Client: The target is a ParD family antitoxin from a type II toxin-antitoxin system of Cyanophyceae.

Target sequence: MPTSLTSSQEALLQRLVDTGRFQNASEALETALRLLEEADQHYQQWLAETKRKLAIGMDELDRGEGLNGEAVIKRLQAKIRQARSQGS

Starting minibinder: GKNRVAQLAYNVIAAFEDDIEEKLPEGPDEIEEALDAFVKVTEEIEDLSFEEARKVIAEKYPGAVDEIDDESDASLALILLKGALSAHAKLAS

Computed backbone of the complex, before any changes:
């Protein structure tokens, strides 16, 4: 584990402080570490959920009960394309 | 027919339809890129043998292969799904 920050890391923290949103580099760093931990926790939850769905999906396919994922994807892609062509 | 990796990946992504649709307004560009990449890789591999599909997936996602314990159908499907669904998962916060 590092015992000190590099010069580039210190410069980044100073730029964050200079925005006026943080009182000092320690506050900016603490906030960044909290956000990183939250993002990692969210990713780990998603990963666990996906692994569970994989196990269920394997069982469904073995029984011939799979979902039509290609149709679902095409529906989602069409919704995205429609929204983007409208400029919204 | 399609190999089991592709079938499994399609089956699982369908189970996330409501989640993906709910997040579309928050990040449509990222979700579109993820879905397009998923479809492109899946279509490339769906008619390949398992060994050929494994090589294509390893070339497309080299860091993700290092994260799996084995090279089973489920593990390779997970690699494909991480690309397609991670943008949606990041936006779920």
């Amino acid at each position: 584990m590092p015992t000190s920050l590099t010069s580039s890391q210190e410069a980044l923290l100073q730029r964050l402080v200079d925005t006026g949103r943080f009182q000092n580099a320690s506050e900016a760093l603490e906030t960044a570490l909290r956000l990183l931990e939250e993002a990692d926790q969210h990713y780990q939850q998603w990963l666990a959920e996906t692994k569970r769905k994989l196990a269920i999906g394997m069982d469904e396919l073995d029984r011939g009960e799979g979902l039509n994922g290609e149709a679902v994807i095409k529906r989602l892609q069409a919704k995205i394309r429609q929204a983007r062509s409208q400029g919204s | 027919g399609k190999n089991r990796v592709a079938q499994l990946a399609y089956n699982v992504i369908a189970a996330f339809e409501d989640d993906i649709e709910e997040k579309l307004p928050e990040g449509p560009d990222e979700i579109e890129e993820a879905l397009d990449a998923f479809v492109k890789v899946t279509e490339e591999i769906e008619d390949l043998s398992f060994e050929e599909a494994r090589k294509v997936i390893a070339e497309k996602y080299p860091g993700a292969v290092d994260e799996i314990d084995d090279e089973s159908d489920a593990s390779l499907a997970l690699i494909l799904l991480k690309g397609a669904l991670s943008a949606h998962a990041k936006l779920a916060s």

Consultant: All structures and outcomes here are computed predictions, with no measurements behind them.

Client: What does D19N do, in a binder loop?

Consultant: The modelled interaction is essentially unchanged. Asp19 only grazes the target's Lys53, and neutral Asn19 finds no lasting partner, so that charge seems to contribute little.

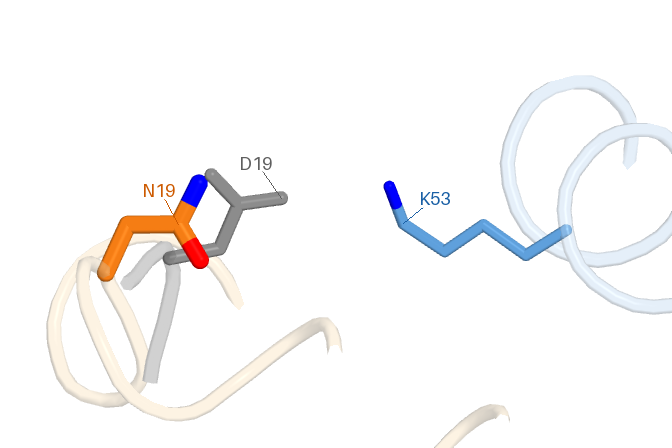
D19N near the target's Lys53, with the old side chain gray, the new one orange and target residues blue. Dashes in these pictures mark polar contacts in a single prediction; only those that persist from model to model count as bonds in the text.

Client: And L8A with N11Q, in the first helix?

Consultant: This mutant is level with the parent sequence by the score. Leu8 lies against the target's Gly57, Met58 and Leu61, while little Ala8 reaches only Met58. Gln11 keeps Asn11's hydrogen bond to the target's Leu67 backbone but loses those to Gly57 and Glu60. Either edit could be masking the other.

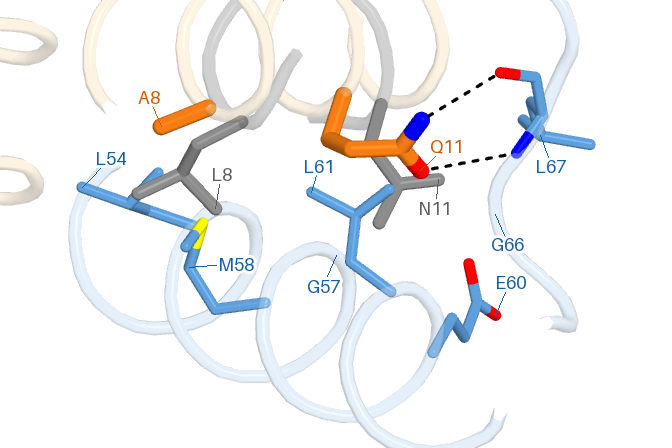
L8A and N11Q, with target residues including Gly57, Met58, Leu61 and Leu67.

Client: What about E17D with F38L?

Consultant: It is expected to be a weaker binder. Glu17 touches the target's Val72 and forms a salt bridge with Arg75, while the binder's Phe38 rests on the target's Ile73. Both replacements are smaller, but the mutant has no reliable placement, so contacts cannot show which hurts.

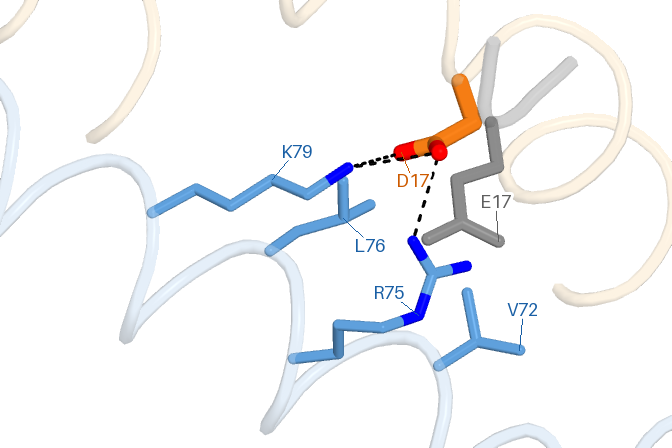
E17D beside the target's Val72, Arg75, Leu76 and Lys79.

Client: How does A89L fare, near the binder's C-terminus?

Consultant: The score hardly moves. Ala89 has no stable contact, whereas Leu89 reaches the target's Tyr43 and Trp46. Leucine suits aromatic neighbours, yet the added packing brings no evident gain.

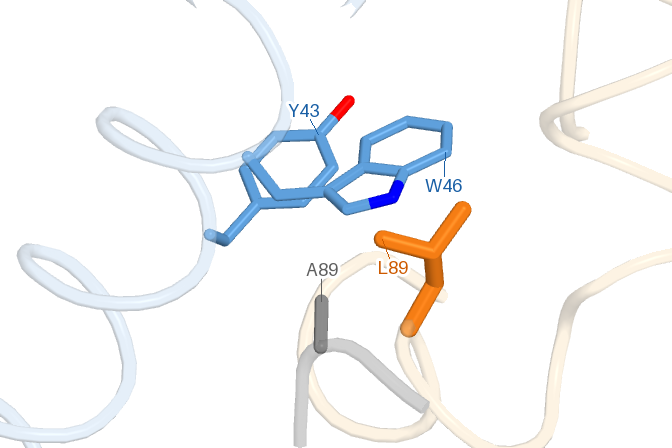
A89L by the target's Tyr43 and Trp46, with the old binder laid onto the new pose.

Client: And Q7A together with A77I?

Consultant: Predicted binding stays about the same. Ala7 touches the target's Leu61 just as Gln7 does. In the fourth helix, Ile77 settles against the target's Leu54, which Ala77 only brushes, but some contacts elsewhere disappear.

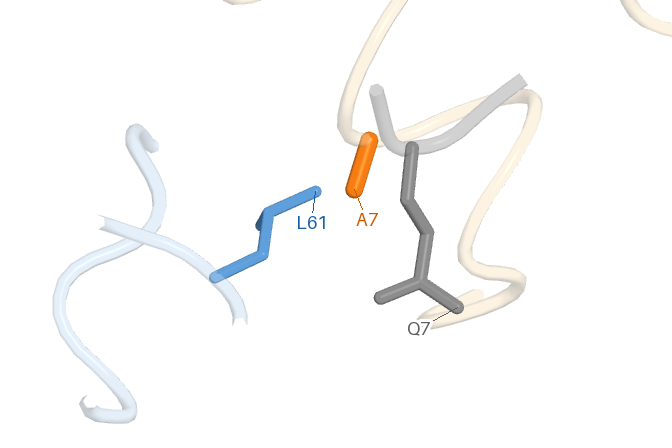
Q7A next to the target's Leu61.

Client: What happens when L8A is paired with L24K?

Consultant: The modelled interaction gets much weaker, with no trustworthy arrangement of the two chains. Besides trimming Leu8, this puts a charge where the binder's loop residue Leu24 covers the target's hydrophobic Ile80. L8A is tolerated alongside N11Q, so I suspect Lys24, though neither edit is tested alone.

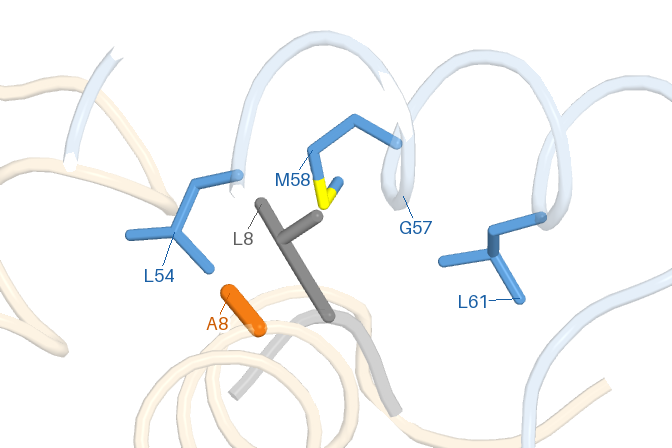
L8A with the target's Leu54, Gly57, Met58 and Leu61.

Client: What about I13L and P28E?

Consultant: This mutant is expected to bind about as well as the parent sequence. Leu13 trades Ile13's contact with the target's Ile73 for Val72 and Leu76, staying on hydrophobic ground. In the second helix, Pro28 skims the target's Ile80, while Glu28 meets Ala83 and hydrogen bonds to the Arg84 backbone.

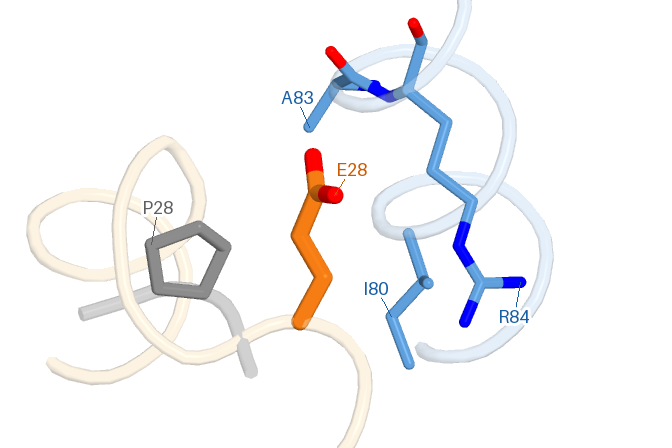
P28E near the target's Ile80, Ala83 and Arg84.

Client: And E17L, in the first helix?

Consultant: It is expected to be a stronger binder, and becomes the parent sequence. Leu17 gives up Glu17's contact with the target's Val72 and salt bridge with Arg75, and leans on Leu76 instead. I infer that nonpolar packing is worth more here than the charge pair, although the binder's Asn11 also rearranges its hydrogen bonds.

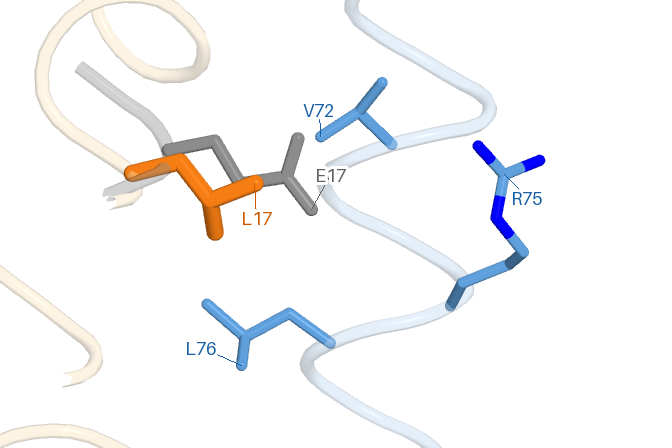
E17L among the target's Val72, Arg75 and Leu76.

Client: What does A15K do in the same helix?

Consultant: It ties with the parent sequence by the score. Ala15 touches the target's Lys53; the longer Lys15 adds Ile56 and a salt bridge with Glu60. The binder's Asn11 meanwhile loses hold of the target's Leu67, perhaps cancelling the benefit.

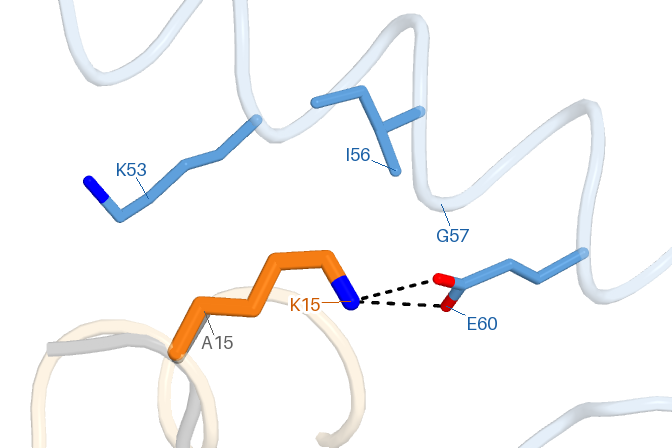
A15K with the target's Lys53, Ile56, Gly57 and Glu60.

Client: And N11Q by itself?

Consultant: The modelled interaction gets stronger, so this edit is kept. Asn11 hydrogen bonds to the target's backbone at Leu67 and Gly69. Gln11 retains the Leu67 bond, adds one to Glu60, and nestles against Gly57, Leu61 and Gly66. Its extra methylene probably helps it span the target's helix and adjoining loop. The earlier neutral result with N11Q involves L8A and a different parent sequence.

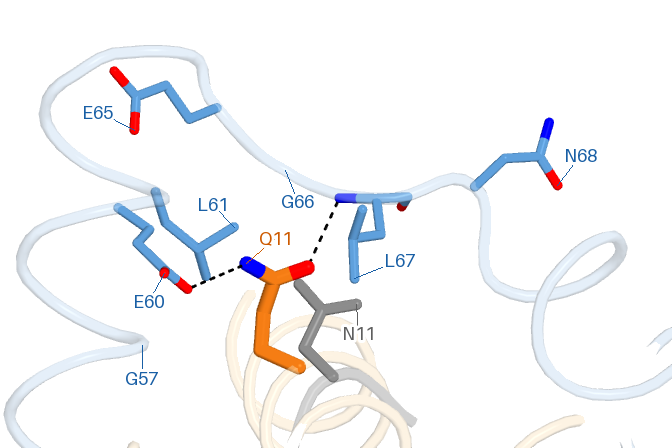
N11Q amid target residues including Gly57, Glu60, Leu61, Gly66 and Leu67.

Client: What about Q11E?

Consultant: That mutant is far inferior by the score. Glu11 still bonds to the target's Leu67 backbone, but loses the Leu61 and Gly66 contacts and puts a negative charge beside Glu60, where Gln11 makes a hydrogen bond. With the shape nearly identical, repulsion is the likely cause.

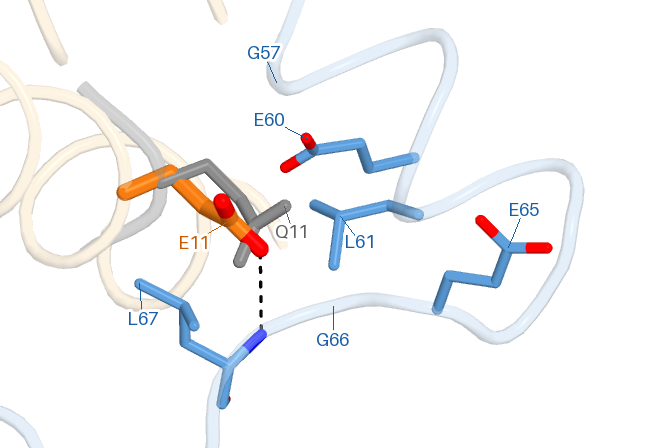
Q11E facing target residues including Glu60, Leu61 and Leu67.

Client: How does A15K fare with P28I?

Consultant: The pair is superior by the score, and both enter the parent sequence. Lys15 again adds the target's Ile56 and Glu60 to Ala15's contact with Lys53. Ile28 extends Pro28's packing from the target's Arg84 to Ala83, and the binder's Asp18 and Asp19 gain salt bridges. A15K alone is neutral on an earlier parent sequence, so the credit cannot be divided.

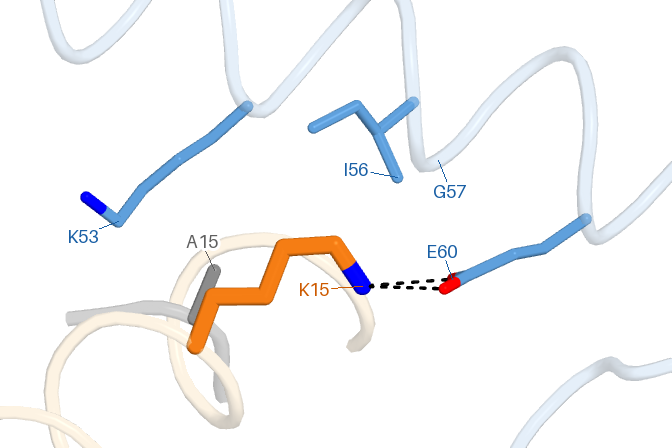
A15K beside the target's Lys53, Ile56, Gly57 and Glu60.

Client: And E67Q, in a binder loop?

Consultant: The modelled interaction holds steady. Glu67 hydrogen bonds to the target's Tyr43 and Gln67 has no consistent partner, so that bond looks dispensable.

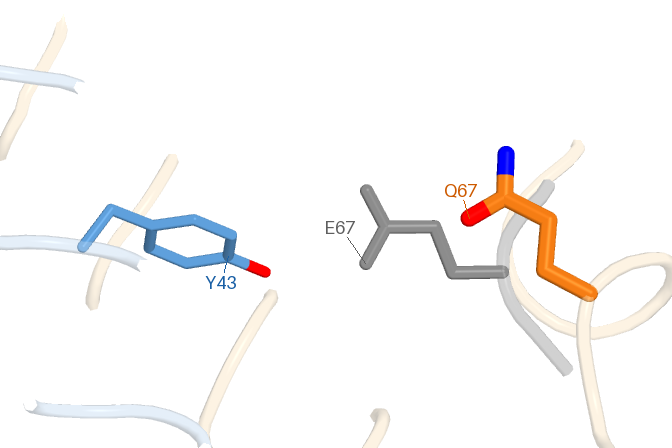
E67Q near the target's Tyr43.

Client: What about V12I with E59L?

Consultant: This mutant is expected to be a weaker binder. Ile12 meets the target's Lys53 and Leu54, as Val12 does, and position 59, in the third helix, has no regular target contact either way. The binder's Leu24 and Leu35 lose the target's Ile80 and Ile73, but contacts at the edited sites don't explain the decline.

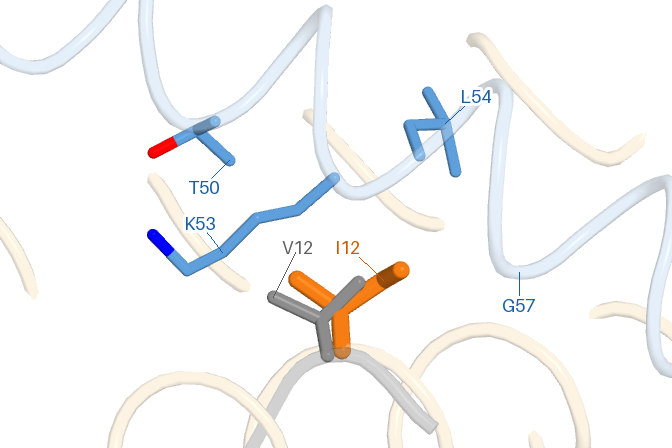
V12I with the target's Thr50, Lys53, Leu54 and Gly57.

Client: And the loop edits E22A and A92F?

Consultant: The score is about the same. Ala22 drops Glu22's faint contact with the target's Lys79, while Phe92 reaches Trp46, which Ala92 does not. As with A89L, added bulk against that ring comes with no clear gain.

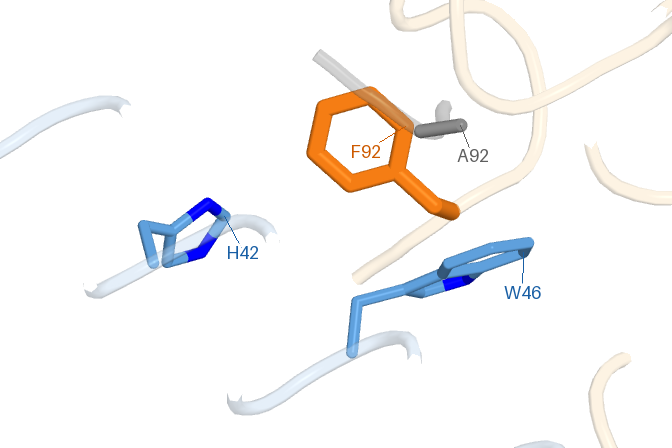
A92F by the target's His42 and Trp46.

Client: What do I20V and A84V do?

Consultant: The modelled interaction gets stronger, and both are kept. Ile20, in a loop, grazes the target's Lys79, while Val20 has no steady partner. In the fourth helix, Val84 just reaches the target's Leu76, unlike Ala84. Such light contacts explain little. The effect may be indirect, since the binder's Ile13, Leu17 and Glu22 gain contacts with the target's Leu76, Lys79 and Lys53, respectively.

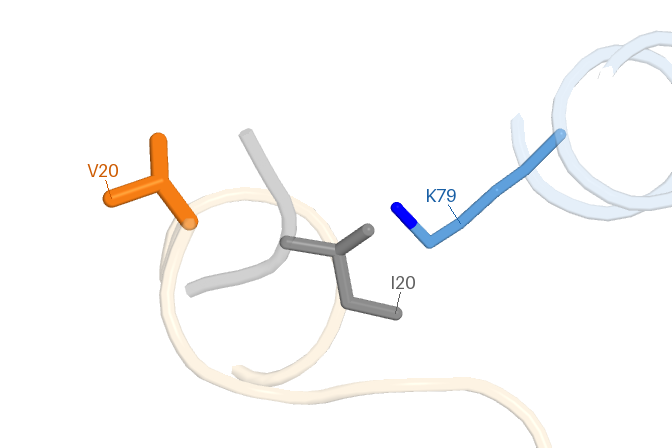
I20V near the target's Lys79.

Client: Which design is best overall?

Consultant: The one carrying N11Q, A15K, E17L, I20V, P28I and A84V. It is expected to be a much stronger binder than the starting design, and its interface is confidently predicted.

Final sequence: GKNRVAQLAYQVIAKFLDDVEEKLPEGIDEIEEALDAFVKVTEEIEDLSFEEARKVIAEKYPGAVDEIDDESDASLALILLKGVLSAHAKLAS

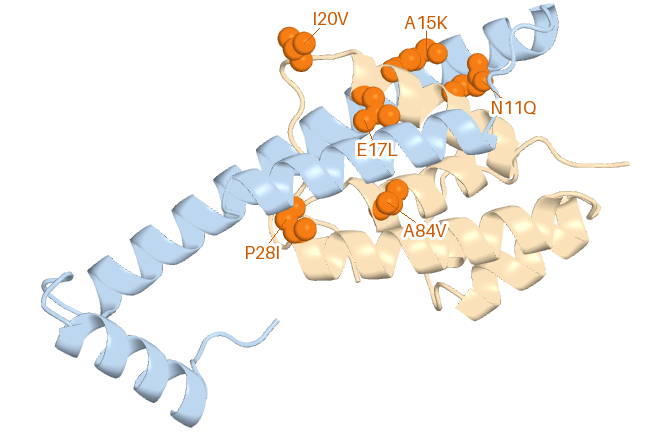
The final complex, with the target pale blue, the binder pale orange and side chains that differ from the start as orange spheres.

Client: What does this target want from a binder?

Consultant: The predictions favor hydrophobic side chains along its helices. The binder's Leu8, Val12, Leu78 and Leu81 cover the target's stretch from Trp46 to Leu61, while the binder's Ile13, Leu17, Leu24, Leu35 and Phe38 cover Val72 to Ile80. The clearest single gains are leucine at binder position 17 and a neutral glutamine at 11, bonding to the target's Glu60 and Leu67 backbone. Complementary charges accompany them: the binder's Arg4, Lys15, Asp18 and Glu32 pair with the target's Asp62, Glu60, Arg75 and Arg84, respectively.

The predictions argue against an acid at binder position 11 and, less certainly, lysine at 24. They also disfavor the pairs E17D with F38L and V12I with E59L, and show no clear reward for extra bulk against the target's Trp46.